# Designing a minibinder for a spider fibronectin type-III domain

The target is a fibronectin type-III domain-containing protein from Entelegynae, a group of spiders; the sequence may cover just one domain.

Target sequence: MNNSQLFKGLVTSFADPFVVGVPGEPHSCQVTNRTSDCIYLDCESGEDGGLQQIFQLEVMSTDSDKFIANLTSRSSPNFIVCSLPPKESFILVVYAVNSKGRSKQVALHSSTLAGPAKEKGMFKSYDLIFFI

Starting binder, 87 residues: MDVEAIYEDKVAEFFKAKEEALKSGKIKTPEQAIAFLREEVKKFDKDYKEIRKQASSEEEKEALDKYHRIFRGFAKVAIREIKREAQ

Here is the predicted structure of the unmutated complex.
């Protein structure tokens, strides 16, 4: 087997156009807006793995340790999650899915506001990749 | 006390411990990764209890409680993902 420069180029630069795989994970995720009952999440998509991909968002309340919402977006990893309790913290888990499987997940923390005012900004996010 | 700064330092300590465990070969299997996360949660729990005793206001206690739940939440979703990938 040859572990030459050619093989490294195939791994690091380009997916072979005739090879399909699971999607790359969403990245550059930011919470772009928060209200007392909604959180707005915007990410950039990764590679689709040569197949059409969709995006999933799972929301876990850190207060209850339960997943309380599961949303699908078919076009982009952008989500608006509403009907959340106010003044509460959540872990947002985002990943992409195609017919081959799903990407690694990305996890962020965010929270709802206590009042009706909108607020831009977010806490730092910690990618699950960093745990492994 | 500056609760946010304390927690940022604790998170940084976690990532340093993870990097060292990976380099030293302590984490090679999914079971070892889960064990590492559970041990780190135990350390976080101990530190949280000690720091909370030093908090001087309800606002500081609430912030400490919030950050503690956030860390445990990340650990929970990480363990779930490790199990999923292990098939």
């Amino acid at each position: 087997m040859n572990n030459s420069q050619l093989f490294k180029g195939l791994v690091t630069s380009f997916a072979d156009p005739f090879v399909v795989g699971v999607p790359g994970e969403p990245h550059s995720c930011q919470v772009t807006n928060r209200t007392s009952d909604c959180i707005y999440l915007d990410c950039e998509s990764g590679e689709d793995g040569g197949l059409q991909q969709i995006f999933q968002l799972e929301v876990m309340s850190t207060d209850s340790d339960k997943f309380i919402a599961n949303l699908t977006s078919r076009s982009s990893p952008n989500f608006i999650v509403c009907s959340l309790p106010p003044k509460e913290s959540f872990i947002l888990v985002v990943y992409a899915v195609n017919s081959k499987g799903r990407s690694k997940q990305v996890a962020l923390h965010s929270s709802t506001l206590a009042g009706p005012a909108k607020e831009k900004g977010m806490f730092k996010s910690y990618d699950l990749i960093f745990f492994i | 006390m500056d609760v946010e700064a304390i927690y940022e330092d604790k998170v940084a300590e976690f990532f340093k411990a993870k990097e060292e465990a990976l380099k030293s070969g302590k984490i090679k299997t999914p079971e070892q990764a889960i064990a590492f996360l559970r041990e780190e949660v135990k350390k976080f729990d101990k530190d949280y209890k000690e720091i909370r005793k030093q908090a001087s206001s309800e606002e500081e206690k609430e912030a400490l409680d919030k950050y503690h739940r956030i860390f445990r939440g990340f650990a929970k979703v990480a363990i779930r993902e490790i199990k999923r990938e292990a098939q």

The site lies mainly on strands, where the target's hydrophobic Met60, Phe67, Ile91 and Val93 are accompanied by charged Glu58, Asp63, Asp65 and Arg102. The binder's helix 3 lies against it. All structures and outcomes here are computed, and none is measured.

## 1. L37N, R69H, V77S, E81Q

Q: What happens with L37N in helix 2 and R69H, V77S and E81Q in helix 3?

A: The mutant scores far below the starting design, with no reliable placement. Originally, binder Val77 nestles among the target's hydrophobic side chains, Leu37 meets target Phe131, and Arg69 and Glu81 form salt bridges to target Asp63 and Arg102. Losing either packing or charge could be responsible.

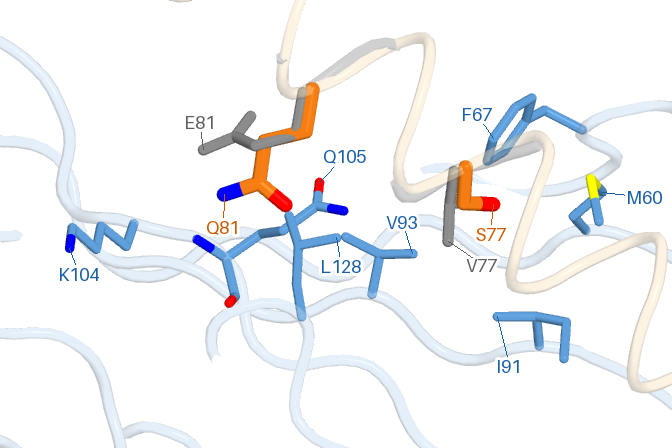
V77S and E81Q are overlaid on the earlier pose near target Val93 and Gln105, with old side chains gray, new ones orange and target residues blue. Here and below, any dashes link polar atoms that lie close in one sampled model; a bond that most other predictions lack is treated as absent in the text.

## 2. K18S, I70Y, K76R, E81H

Q: How does K18S in helix 1 fare with I70Y, K76R and E81H in helix 3?

A: It is predicted to bind far worse. Beforehand, binder Lys18 and Lys76 hydrogen-bond to the target backbone, Ile70 rests against target His109, and Glu81 pairs with target Arg102. The mutant's placement is too uncertain to show what replaces these contacts.

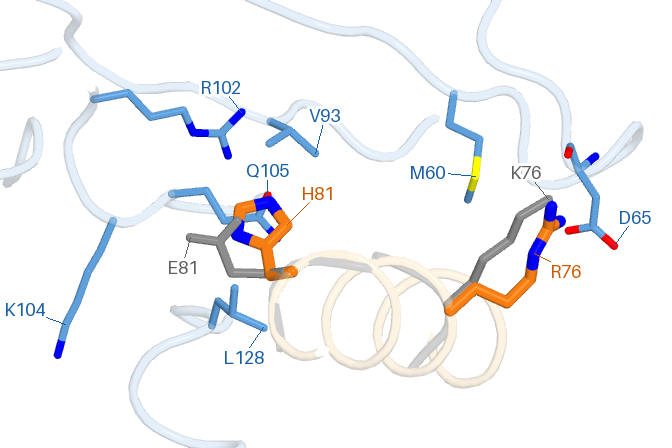
E81H and K76R are overlaid on the earlier pose near target Arg102 and Asp65.

## 3. R80D

Q: What does the charge reversal R80D do in helix 3?

A: It is computed to be highly unfavorable. Binder Arg80 bridges to target Glu58 and leans on target Phe67, while the mutant has no dependable pose. A short, negative aspartate probably gives up that packing and repels the glutamate.

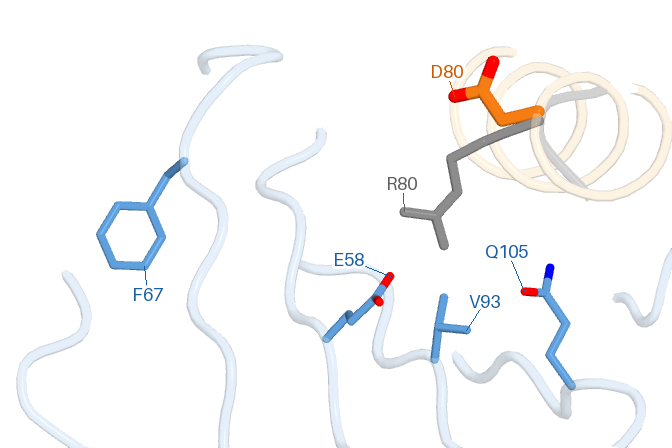
R80D is shown with target Glu58 and Phe67.

## 4. R69Y

Q: What follows from R69Y, earlier in helix 3?

A: Predicted binding is far worse. Binder Arg69 lies against target Thr62 and pairs with target Asp63, whereas tyrosine finds no lasting partner. This acidic loop appears to prefer a flexible, positive side chain.

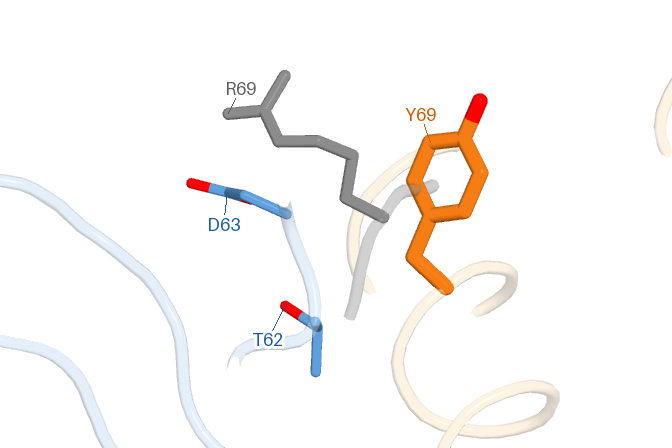
R69Y appears beside target Thr62 and Asp63.

## 5. K66R

Q: How does K66R, which keeps a positive charge in helix 3, compare?

A: It scores above the starting design and becomes the running best. Both side chains only graze target Ser89. Elsewhere, binder Glu81 gains a hydrogen bond to the backbone of target Gln105, while some packing against target Phe131 and Ile132 disappears. The local contacts do not explain the gain.

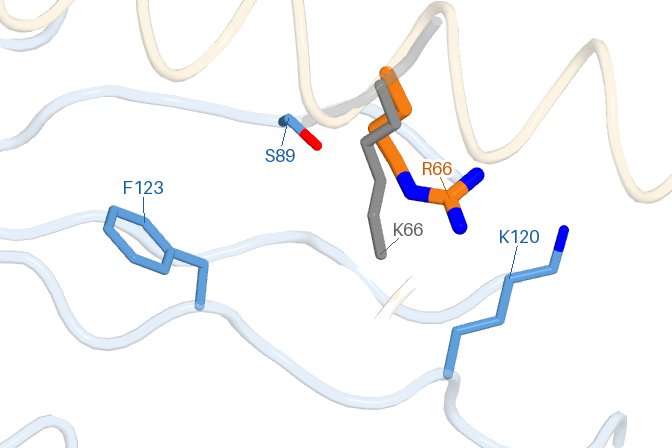
K66R is shown with target Ser89, Lys120 and Phe123.

## 6. E4K, R66A, R69P, K76A

Q: With K66R now in the running best, what do E4K in helix 1 and R66A, R69P and K76A in helix 3 bring?

A: They are predicted to be severely damaging, leaving no trustworthy pose. Gone are binder Arg69 and Lys76, the positive partners of target Asp63 and Asp65. Proline may also distort the helix.

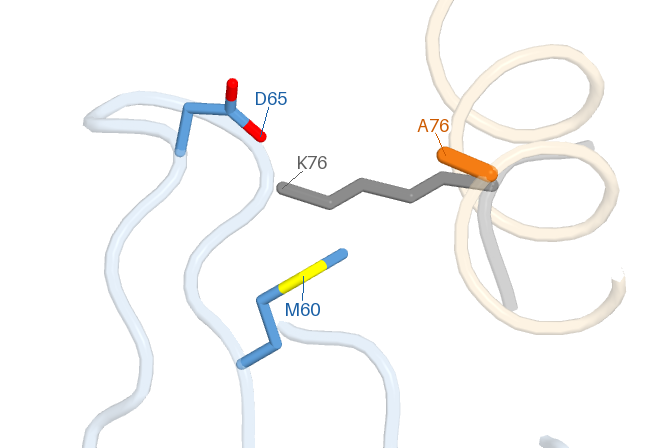
K76A appears beside target Met60 and Asp65.

## 7. E4V, F14D, I70Q, R84D

Q: What about E4V and F14D in helix 1 with I70Q and R84D in helix 3?

A: This mutant scores far below the running best and cannot be placed reliably. Binder Ile70 and Arg84 previously touch target His109 and Arg102. Binder Glu4 and Phe14 lack stable target contacts, though exchanging a ring for a charge might disturb the binder's fold.

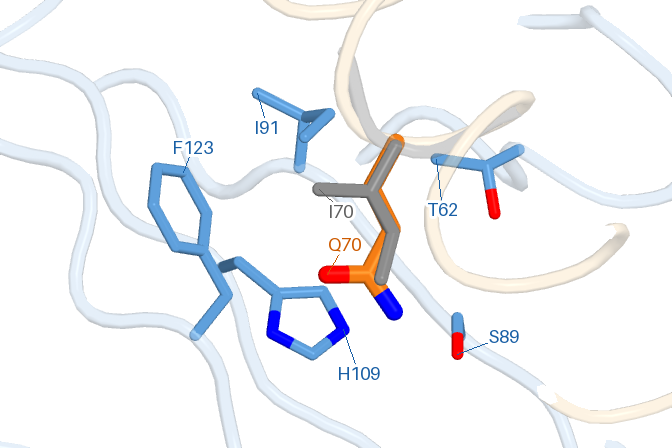
I70Q is overlaid on the earlier pose near target Ser89 and His109.

## 8. I51L

Q: How does I51L in helix 2 fare?

A: It is predicted to be tolerated, scoring about level, and is not kept. Neither side chain engages the target consistently, and the two are similar in size and hydrophobicity.

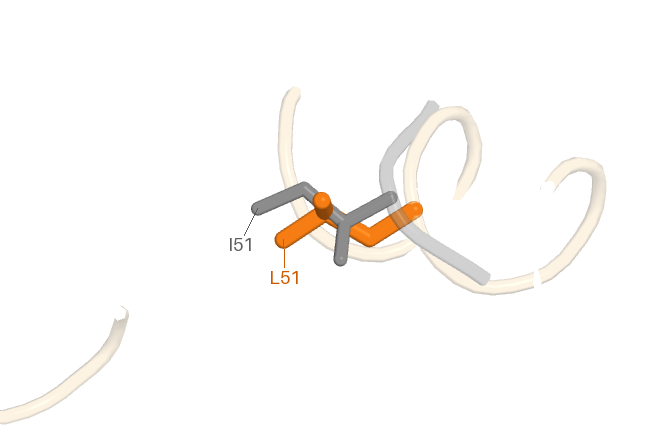
I51L is shown with no target residue close enough to draw.

## 9. F74T

Q: What is the effect of F74T in helix 3?

A: The mutant is far less likely to bind, by the model. Binder Phe74 spreads across target Ile91, Ala107, Leu108 and His109. Threonine instead meets target Phe130 in a shifted pose, and binder Val77 loses target Ile91. The broad ring probably helps seat the helix on the strands.

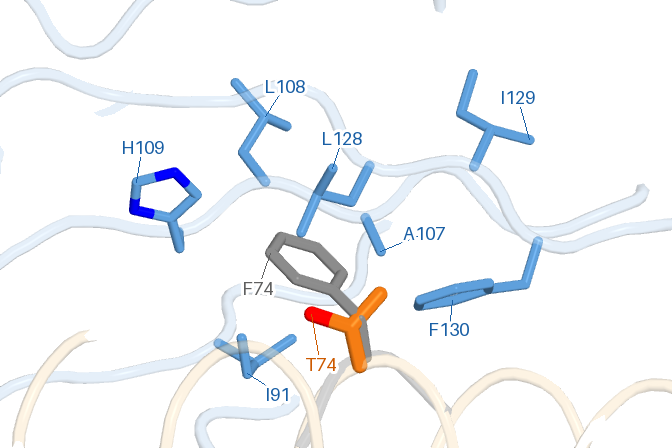
F74T is shown with target Ile91, His109 and Phe130.

## 10. K76R, E81F, R84P, E85A

Q: What do K76R, E81F, R84P and E85A, all in helix 3, do together?

A: They are computed to be strongly unfavorable. Binder Arg76 retains the bridge to target Asp65, and Phe81 reaches target Val93 and Tyr95 but forfeits the bridge to target Arg102. Binder Pro84 loses contact and may disrupt the helix, and the pose shifts.

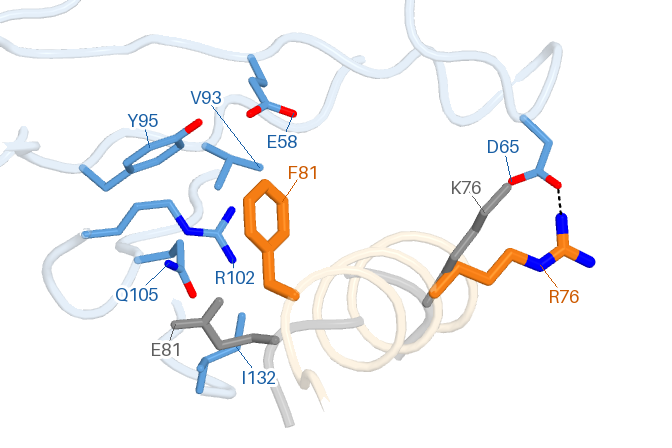
E81F and K76R appear with target Asp65, Tyr95 and Arg102.

## 11. F15L, K16Q, R66E, F71W

Q: How do F15L and K16Q in helix 1 combine with R66E and F71W in helix 3?

A: The mutant is predicted to bind far worse. These positions previously have little or no target contact; now binder Glu66 hydrogen-bonds to target Ser89, and Trp71 meets target Phe130. The added contacts leave the decline unexplained.

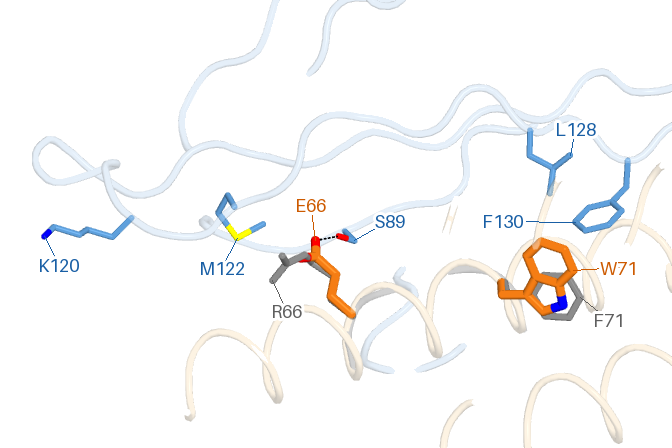
R66E and F71W are shown with target Ser89 and Phe130.

## 12. F15G, A33G, V77E, R80T

Q: What results from F15G and A33G in helices 1 and 2, plus V77E and R80T in helix 3?

A: The set is predicted to be very damaging, and its pose is uncertain. A charge replaces binder Val77 at the hydrophobic patch, and threonine cannot reproduce the salt bridge to target Glu58. The glycines may also loosen their helices.

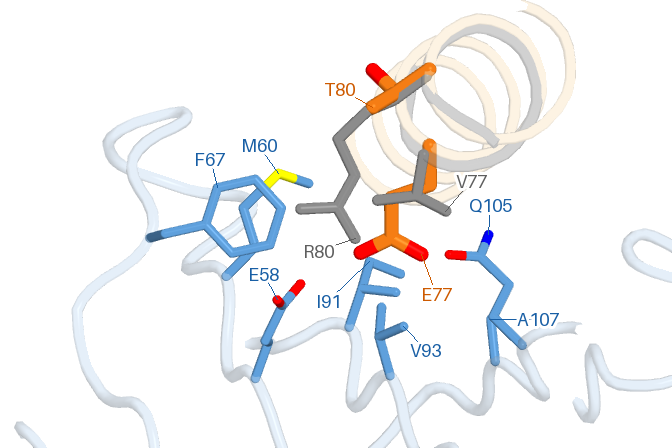
V77E and R80T are overlaid on the earlier pose near target Glu58, Met60 and Val93.

## 13. L37R, I82T, R84E, E85D

Q: Where does L37R in helix 2 lead alongside I82T, R84E and E85D in helix 3?

A: The mutant scores far below the running best. Binder Glu84 turns a like-charge encounter with target Arg102 into a salt bridge, and binder Asp85 pairs there too. However, the binder shifts, its Lys76 and Val77 leaving target Met60 and Ile91, which may outweigh the new bridges.

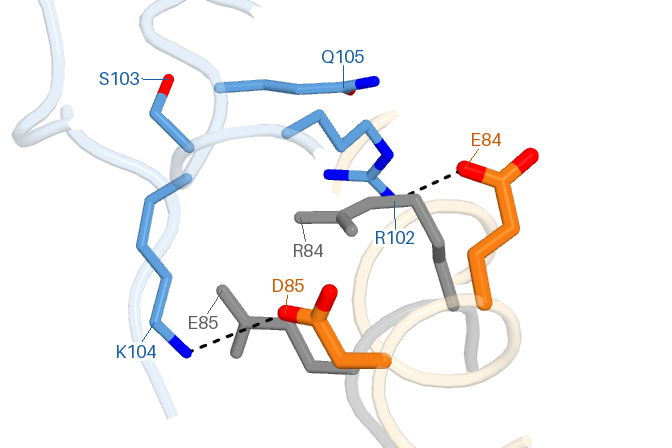
R84E and E85D appear near target Arg102 and Lys104.

## 14. E85D

Q: What does E85D, near the end of helix 3, do alone?

A: It is computed to be unfavorable. Binder Glu85 only brushes target Lys104, while aspartate pairs with target Arg102. The pose shifts and binder Glu81 loses that same arginine, an apparently poor trade even though binder Arg84 gains target Glu58 and Tyr95.

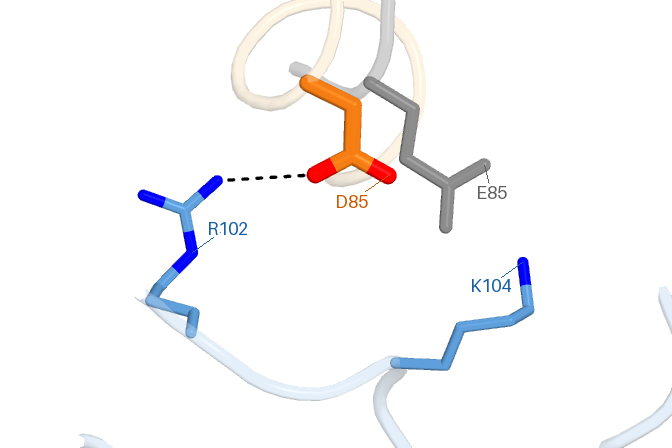
E85D is shown with target Arg102 and Lys104.

## 15. G73S

Q: What happens when G73S adds a small side chain in helix 3?

A: Binding becomes far less likely, by the model. Binder Gly73 skims target Met60 and Ile91. Serine presses against target Thr62 and Ile91, the pose moves, and binder Arg69 and Lys76 lose packing. There seems to be little room here.

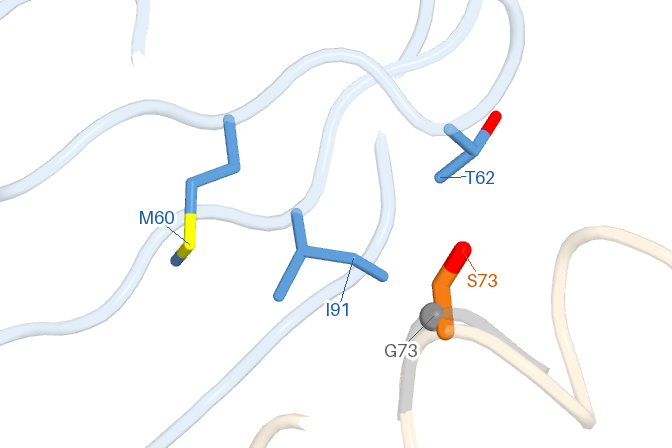
G73S appears among target Met60, Thr62 and Ile91.

## 16. D2N

Q: What comes of D2N in the binder's opening loop?

A: It is predicted to be neutral and is not carried forward. The pose shifts, but neither side chain holds a target contact, suggesting this charge matters little.

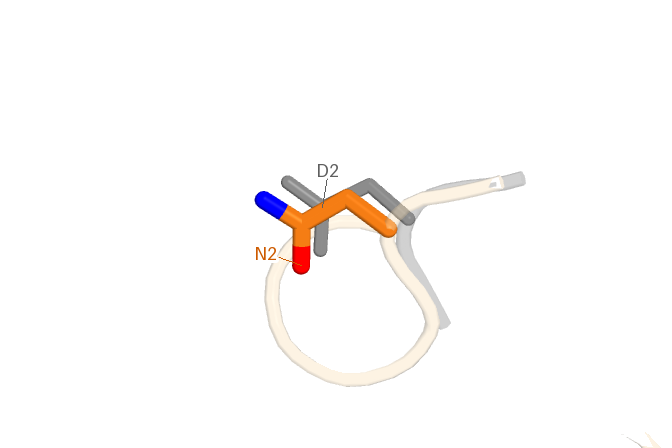
D2N is shown with no target residue in range.

## 17. K18Y, L37E, H68L, E85Q

Q: How do K18Y in helix 1, L37E in helix 2, and H68L and E85Q in helix 3 fare?

A: The mutant is predicted to bind better, and all four mutations enter the running best. Binder Tyr18 newly brushes target Met1, Gln85 still grazes target Lys104, and binder positions 37 and 68 remain without stable target partners. The pose shifts, and binder Glu81 loses its hydrogen bond to target Gln105. These contacts do not explain the gain, and no single mutation can be credited.

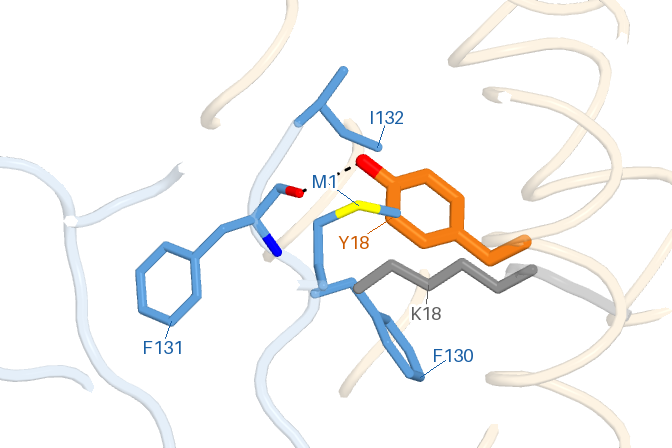
K18Y is shown with target Met1, Phe130, Phe131 and Ile132.

## 18. G73Y

Q: What does G73Y do in helix 3 of this running best?

A: It is predicted to be highly damaging. Where glycine makes only slight contact, tyrosine meets target Thr62 and Ile91 and hydrogen-bonds to target Asp65. Yet binder Lys76 loses target Met60 and its bond to the target backbone. Like serine, tyrosine appears to crowd out neighboring contacts.

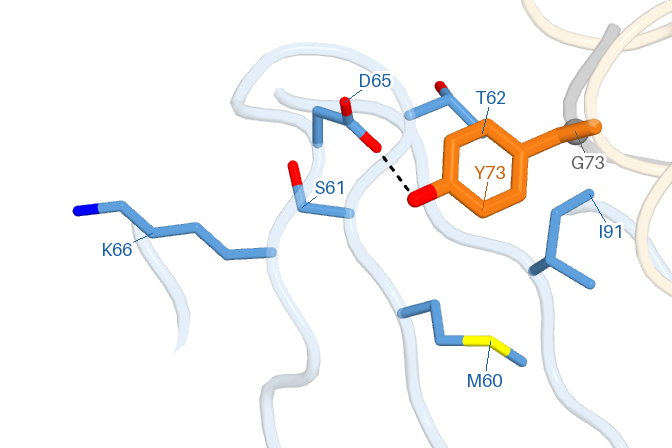
G73Y appears among target Thr62, Asp65 and Ile91.

## 19. F14L, R69E, R80Y, E81V

Q: What follows from F14L in helix 1 with R69E, R80Y and E81V in helix 3?

A: The mutant scores far below the running best. The helix 3 mutations remove bridges to target Asp63, Glu58 and Arg102. The binder docks differently, with its Glu69 at target Arg34 and its Tyr80 on the hydrophobic patch, suggesting that the original charges help orient it.

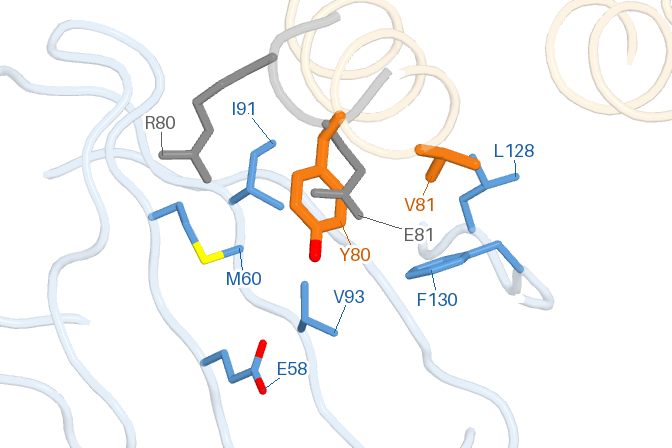
R80Y and E81V are shown near target Met60, Ile91 and Phe130, with the old binder overlaid on the new pose.

## What this target wants

The overall best is mutant 17, carrying K18Y, L37E, K66R, H68L and E85Q. It is predicted to bind far better than the start, with a confidently modelled interface.

Final sequence: MDVEAIYEDKVAEFFKAYEEALKSGKIKTPEQAIAFEREEVKKFDKDYKEIRKQASSEEEKEALDRYLRIFRGFAKVAIREIKRQAQ

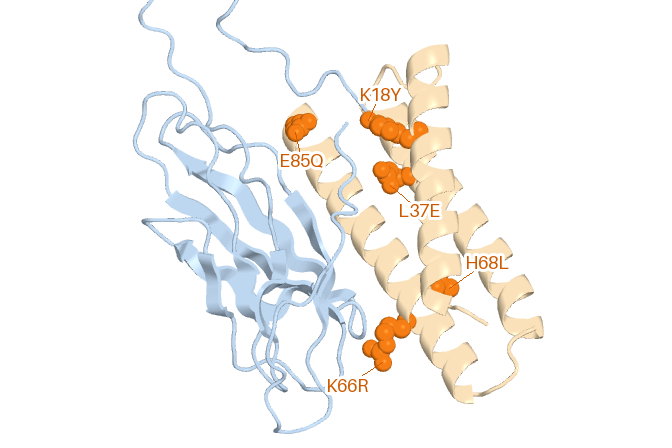
The final complex shows the target in pale blue, the binder in pale orange and the mutated side chains as orange spheres.

The predictions favor a helix with a hydrophobic center: binder Ile70 against target Ser89 and His109, an aromatic Phe74 across the strands, and a compact Val77 among target Met60, Phe67, Ile91 and Val93. Around it they favor complementary charges, with binder Arg69, Lys76 and Arg80 facing target Asp63, Asp65 and Glu58, respectively, and binder Glu81 facing target Arg102. Single mutations support keeping binder Arg69, Gly73, Phe74 and Arg80; the case for the others rests on contacts and combined mutations.

The predicted gains come from positions with little or no target contact. At the interface itself, the predictions favor leaving binder position 73 as glycine and avoiding helix prolines, polar replacements in the hydrophobic center, and new salt bridges that displace existing contacts.